Side-chain changes in a nanobody against ribosomal protein bS20

Target, small ribosomal subunit protein bS20 from Verrucomicrobiota: MANTKSALKNIRKNKARYLQNRSVSSRLKTLEKKFLSAVEEKNGELAKEISTSLISALDKAQKNNLVHANKVSRKKSRCAQLLGGLSA

Starting nanobody: QVQLVESGGGLVQPGGSLRLSCVDSRSSDLFDMMNWYRQAPGKERELVAALVGDTVTMYADSVKGRFTISRDNAKNTVYLQMRDLKPEDTAVYYCNLDTNDDDGNDPWGQGTQVTVSS

Modelled complex:
Amino acid sequence: MANTKSALKNIRKNKARYLQNRSVSSRLKTLEKKFLSAVEEKNGELAKEISTSLISALDKAQKNNLVHANKVSRKKSRCAQLLGGLSA
Amino acid sequence: QVQLVESGGGLVQPGGSLRLSCVDSRSSDLFDMMNWYRQAPGKERELVAALVGDTVTMYADSVKGRFTISRDNAKNTVYLQMRDLKPEDTAVYYCNLDTNDDDGNDPWGQGTQVTVSS
Repeated sequence: MANTKSALKNIRKNKARYLQNRSVSSRLKTLEKKFLSAVEEKNGELAKEISTSLISALDKAQKNNLVHANKVSRKKSRCAQLLGGLSA
Repeated sequence: QVQLVESGGGLVQPGGSLRLSCVDSRSSDLFDMMNWYRQAPGKERELVAALVGDTVTMYADSVKGRFTISRDNAKNTVYLQMRDLKPEDTAVYYCNLDTNDDDGNDPWGQGTQVTVSS
């Protein structure tokens, strides 16, 4: 059995990962804003379309360990909640 | 860790108005949902209004048209503007932040008393 090498966080060694994380976060925020705008306008078809893109981006970010699974799950749940409010 | 702070409650006559405030200094996520709940003595806590981001609002049927939820991002404050208050609106009002963060917490504020009495 091997010890966990959770040596110190590598904040300073992770500049490249930081920039990738920032780009992913910016894209997710863009999709989230578009989704919320579509929900506000009561445009259920557009909201559903954007949610598909947003969920795909969230899943990819999770797969790459950029976003924790719990956060992805909560955002998907919020999407479903808001879409349900439009179409019931 | 930062707690939500409700304020703005008080005693008001039927038909009157109050504006409740909830100061939220935690980092915001666009999918964070700020809620106002209320609890009258002997009753279960019930959702009154919710705001997702700056734009998507939801209201209990009993307060639609009378209550308005809004946010001032410069002050990190969410408001509940209550108009045409009725005796049945008497309760302790709580704000609650439902975040997408993985901390899993549902922190309650201390609450603010609203009393509508003639």

Residues were numbered sequentially along each chain, without an antibody numbering scheme. The target site was helical, with hydrophobic Phe35, Leu36, Val39, Leu54 and Leu82 among acidic Glu32 and Glu40 and basic Lys29, Lys33, Lys71, Arg74, Lys75 and Arg78. All structures and effects were computed rather than measured, each effect reflecting how a model rated the predicted interface. Every variant was built on and compared with the working design, the best one up to that point.

The first variant, F31G with D101F, was a far poorer predicted binder. Phe31 in CDR1 had touched target Glu32, Phe35, Leu36, Leu54, Lys75, Arg78 and Cys79, while Asp101 in CDR3 had only grazed target Arg74. The variant could not be placed reliably. Losing the ring was the likelier cause, although the changes were not separated.

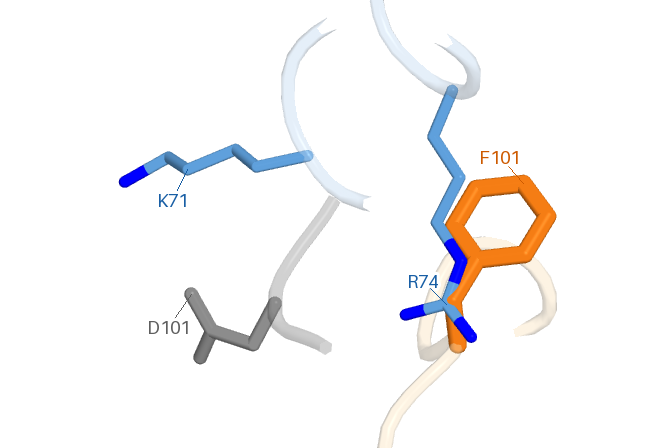
D101F overlaid on the earlier pose near target Lys71 and Arg74, with the old side chain gray, the new one orange and target residues blue. These views use one predicted model apiece and draw its polar contacts as dashes; the discussion ignores those that don't recur across predictions.

L30S with N100G was predicted to be very damaging. Leu30 in CDR1 had rested against target Lys29 and Lys33, and Asn100 in CDR3 against target Arg74. Both replacements offered less surface for packing, and no dependable complex emerged, but neither could be blamed alone.

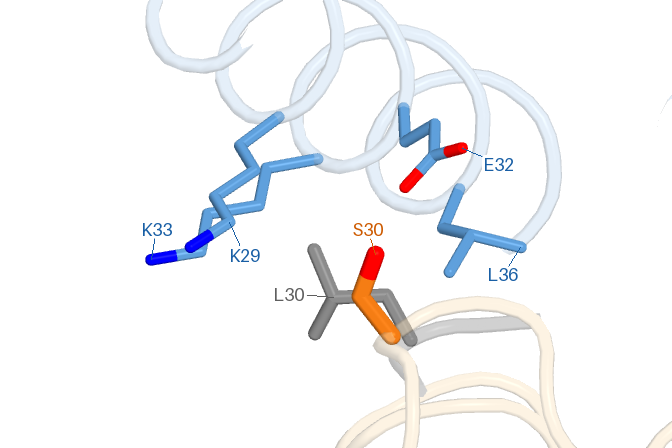
L30S with target Lys29, Glu32, Lys33 and Leu36.

G104L was predicted to be tolerated, with essentially no effect, and was not kept. Neither glycine nor leucine at this CDR3 position made lasting contact with the target, so the added hydrophobic surface apparently went unused.

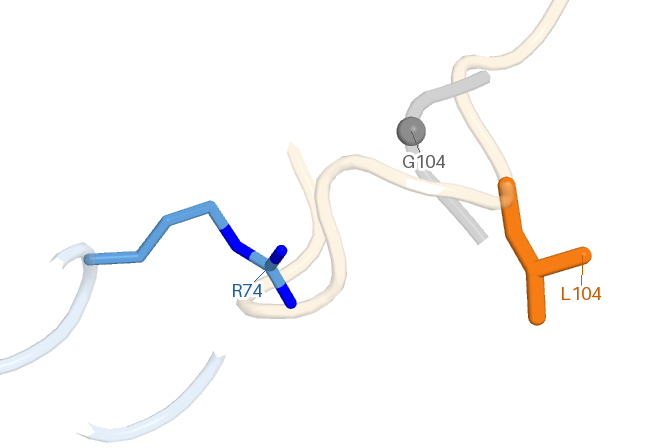
G104L with target Arg74.

M58W reduced predicted binding. Met58 in CDR2 had lain against target Leu82, and with tryptophan the binding geometry became uncertain. A rigid, bulky indole may have fitted poorly where flexible methionine could adapt.

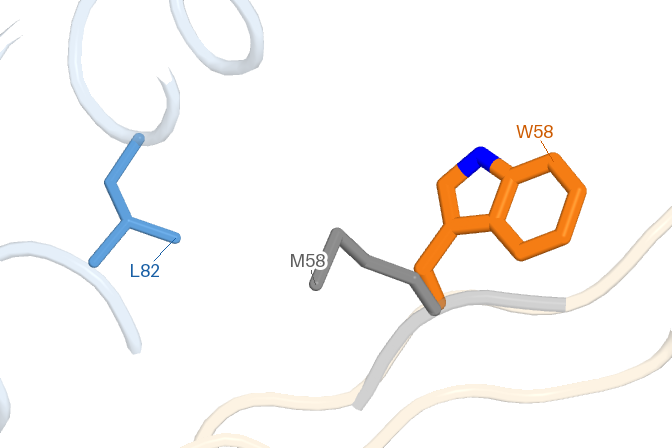
M58W with target Leu82.

F31L on its own was predicted to be very harmful. The broad contact of Phe31, spanning target Phe35 and Leu36 through to Arg78 and Cys79, gave way to an unreliable placement. Leucine was still hydrophobic, which suggested that the size or flat shape of the ring mattered too.

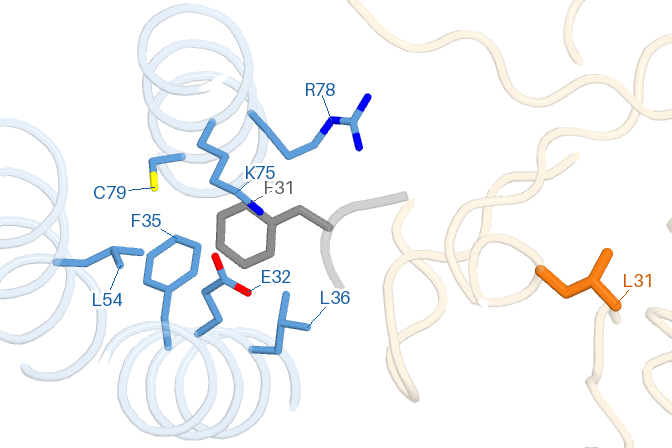
F31L overlaid on the earlier pose, among target residues including Phe35, Leu36, Leu54 and Arg78.

L30P was predicted to be advantageous and entered the working design. Proline kept leucine's contacts with target Lys29 and Lys33 and added Glu32. Binder Ser28 gained a backbone hydrogen bond to target Lys29, while binder Asp29 lost its salt bridge to target Lys71. Proline restricts the backbone, and it may have steadied CDR1 beside Phe31.

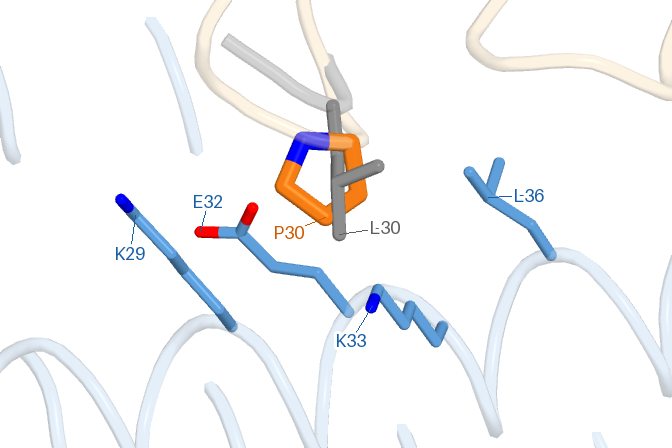
L30P with target Lys29, Glu32, Lys33 and Leu36.

With T55R, predicted binding improved, and this change was also carried forward. Thr55 in CDR2 had touched only target Glu40. Arginine retained that contact, reached Leu36 and formed a hydrogen bond to Ser37. Its long aliphatic stem and polar tip seemed to suit this mixed surface, although no salt bridge with Glu40 was seen.

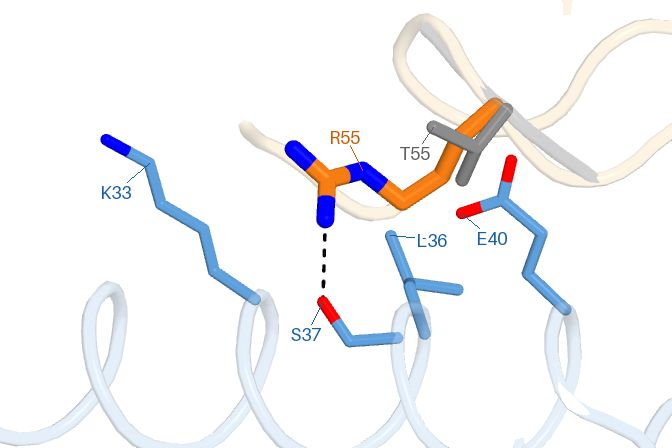
T55R with target Lys33, Leu36, Ser37 and Glu40.

F31L, now alongside Pro30 and Arg55, gave a much poorer predicted binder. Leucine kept target Glu32, Leu36 and Lys75 and the backbone hydrogen bond to Arg78, but no longer packed against Phe35, Leu54, Arg78 or Cys79. In CDR3, Thr99 and Asn100 lost the backbone hydrogen bonds to target Arg74 that they had made in the working design, while Asp101 gained one. The smaller side chain appeared to leave the hydrophobic pocket underfilled.

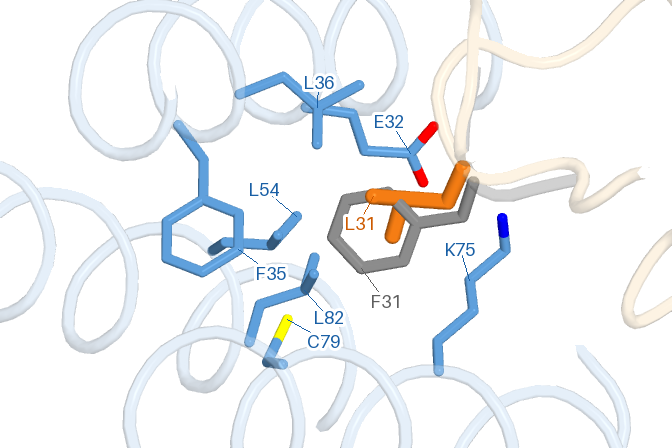
F31L among target residues including Phe35, Leu36, Leu54 and Cys79.

S28I was predicted to be harmful. Serine and isoleucine at this CDR1 position both only brushed target Lys29, so the local contacts did not explain the result. The backbone hydrogen bonds from binder Thr99 and Asn100 to target Arg74 disappeared, possibly through an indirect effect on loop positioning.

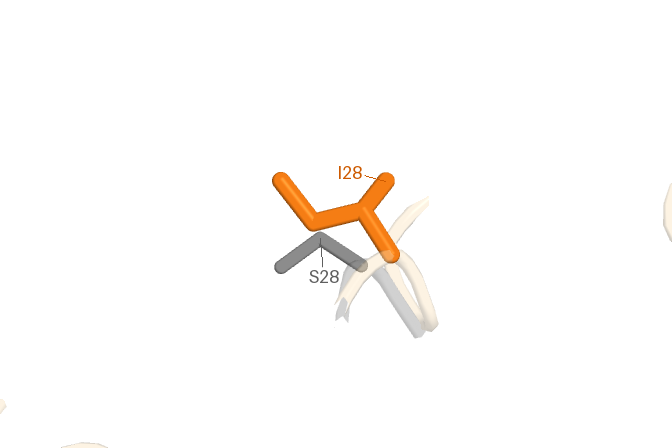
S28I, with no target residue near enough to be drawn.

Combining F31L with R55G sharply reduced predicted binding. The variant lacked both the aromatic ring and the arginine that had reached target Leu36, Ser37 and Glu40, and its position on the target was uncertain. Since F31L alone had been very damaging, the share due to glycine was unknown.

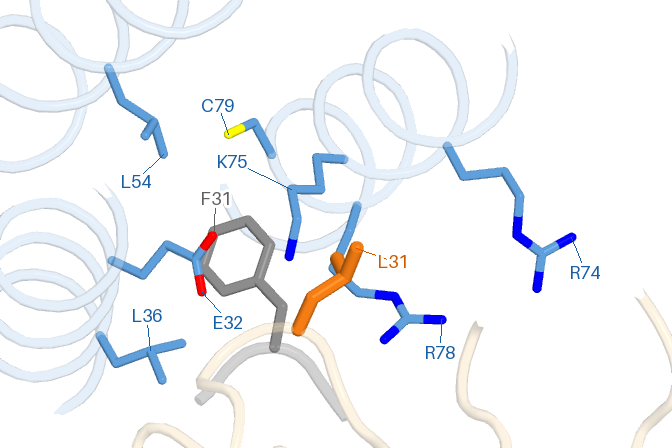
F31L overlaid on the earlier pose, among target residues including Leu36, Leu54, Arg78 and Cys79.

V56N was predicted to be highly damaging. Val56 in CDR2 had nestled against target Leu36, Val39 and Glu40, whereas the asparagine variant yielded no trustworthy arrangement. An amide is costly to bury without hydrogen-bond partners, and this largely nonpolar patch probably offered few.

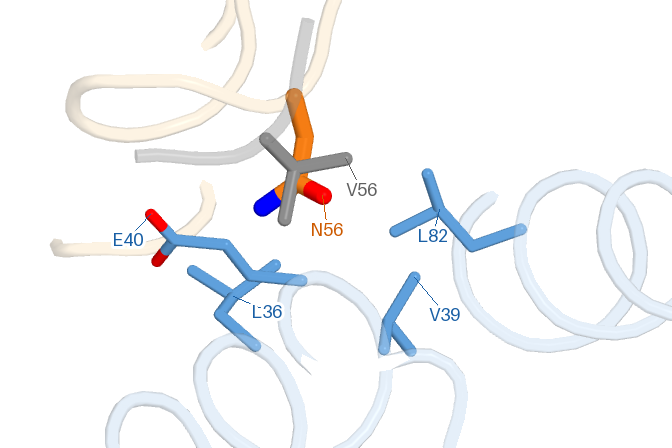
V56N with target Leu36, Val39, Glu40 and Leu82.

The P30G variant was a far poorer predicted binder. Proline had fitted against target Lys29, Glu32 and Lys33, and with glycine no convincing complex formed in the prediction. Glycine removed the packing surface and freed the backbone, and either could have unsettled CDR1.

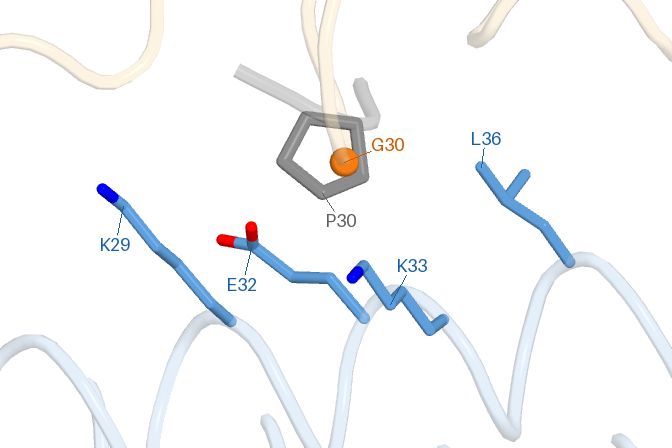
P30G with target Lys29, Glu32, Lys33 and Leu36.

Predicted binding was also greatly reduced by P30D. Proline's contacts again gave way to an uncertain placement, despite the nearby target lysines. Repulsion from target Glu32 may have contributed, but taken with the leucine and glycine results, the simpler inference was that position 30 needed nonpolar surface.

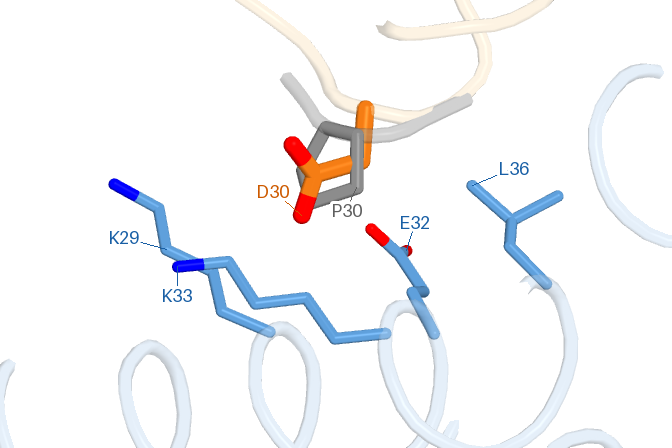
P30D with target Lys29, Glu32, Lys33 and Leu36.

F31M was predicted to be strongly harmful. Methionine held on to target Glu32, Phe35, Leu36 and Arg78, including the backbone hydrogen bond, but missed Leu54, Lys75 and Cys79. Binder Thr99 also lost its backbone hydrogen bond to target Arg74. Like leucine, this aliphatic side chain seemed unable to fill the space that the ring had occupied.

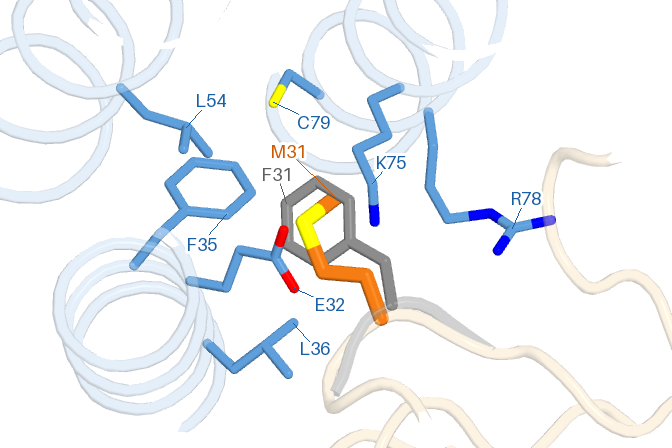
F31M among target residues including Phe35, Leu54, Lys75 and Cys79.

N100I made a poorer predicted binder. Asn100 had touched target Arg74 and Lys75 and had hydrogen-bonded to Arg74 through both its backbone and its side chain. Isoleucine kept the backbone bond and extended the packing to Lys71 and Arg78, but could not make the side-chain bond. Binder Asp29 regained its salt bridge to target Lys71, while Pro30 lost contact with target Lys29, and Asp98 and Thr99 lost their salt bridge and backbone bond, respectively, to target Arg74. Wider packing apparently did not make up for polar interactions on this basic surface.

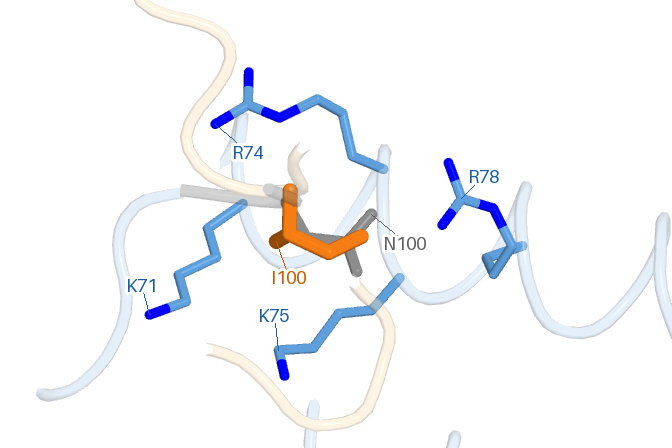
N100I with target Lys71, Arg74, Lys75 and Arg78.

F31L paired with M33R was predicted to be very damaging. Leucine retained only target Glu32, Leu36 and the backbone bond to Arg78. Met33 in CDR1 had lain against target Arg78, and arginine there brought two positive charges together. The binder shifted, with Arg55 and Val56 losing target Leu36 and Arg55 losing its hydrogen bond to Ser37. Repulsion may have added to the harm of F31L, but M33R was not tested alone.

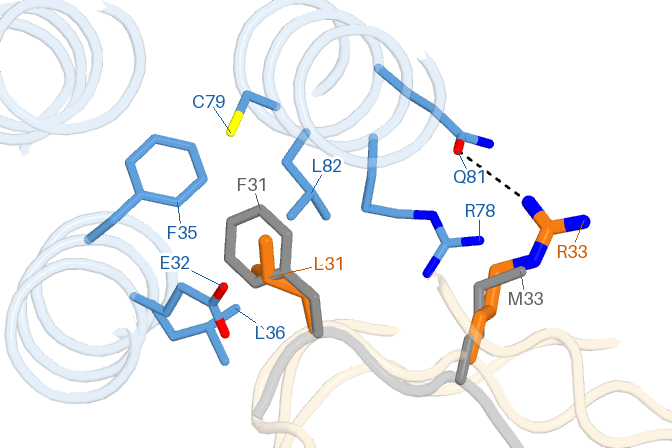
F31L and M33R among target residues including Phe35, Leu36, Arg78 and Leu82.

N100T with D106S was predicted to be helpful, and both changes were kept. Threonine still touched target Arg74 and Lys75, but exchanged asparagine's hydrogen bonds to Arg74 for one to Lys75. Binder Asp98 and Thr99 lost their salt bridge and backbone bond to target Arg74. Neither aspartate nor serine at CDR3 position 106 made sustained target contact. Threonine is branched like isoleucine but can still hydrogen-bond, which may have mattered, although the gain could not be assigned to either change.

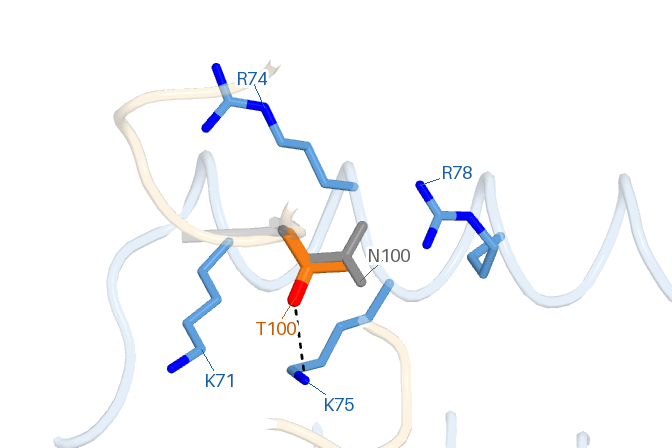
N100T with target Lys71, Arg74, Lys75 and Arg78.

The best design overall carried L30P, T55R, N100T and D106S. It was a far better predicted binder than the starting nanobody, with moderate confidence in its modelled interface.

Final nanobody: QVQLVESGGGLVQPGGSLRLSCVDSRSSDPFDMMNWYRQAPGKERELVAALVGDRVTMYADSVKGRFTISRDNAKNTVYLQMRDLKPEDTAVYYCNLDTTDDDGNSPWGQGTQVTVSS

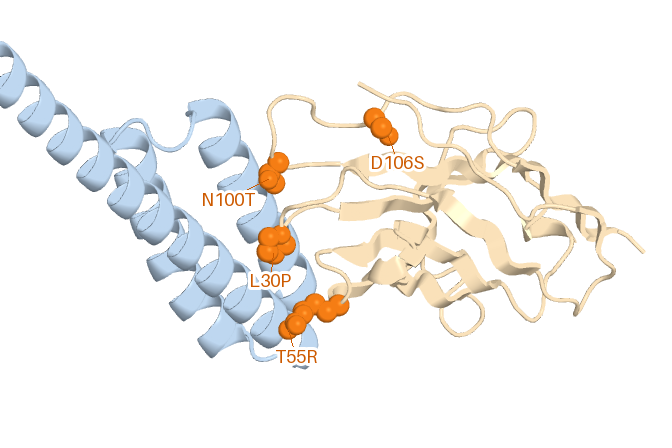
The final complex, with the target pale blue, the binder pale orange and side chains that differed from the start as orange spheres.

Against this target, the predictions favored an interface centered on binder Phe31, whose ring reached target Phe35, Leu36, Leu54 and Cys79. Beside it, position 30 favored a nonpolar side chain, with proline ahead of leucine. In CDR2, hydrophobic Val52, Val56 and Met58 covered target Leu36, Val39 and Leu82, and the long side chain of Arg55 added a hydrogen bond to target Ser37.

The basic side of the site appeared to suit acidic and small polar partners. In the final model, binder Asp29, Asp98 and Asp101 formed salt bridges with target Lys75, Arg78 and Lys71, respectively. Binder Thr100 hydrogen-bonded to target Lys75, and Asp101 and Asp102 made backbone hydrogen bonds to target Arg74.

The predictions argued most strongly against smaller or aliphatic replacements for binder Phe31, glycine or aspartate at position 30, and asparagine at 56. They also disfavored tryptophan at 58 and isoleucine at 28 or 100 and, more tentatively, a positive charge at 33 facing target Arg78.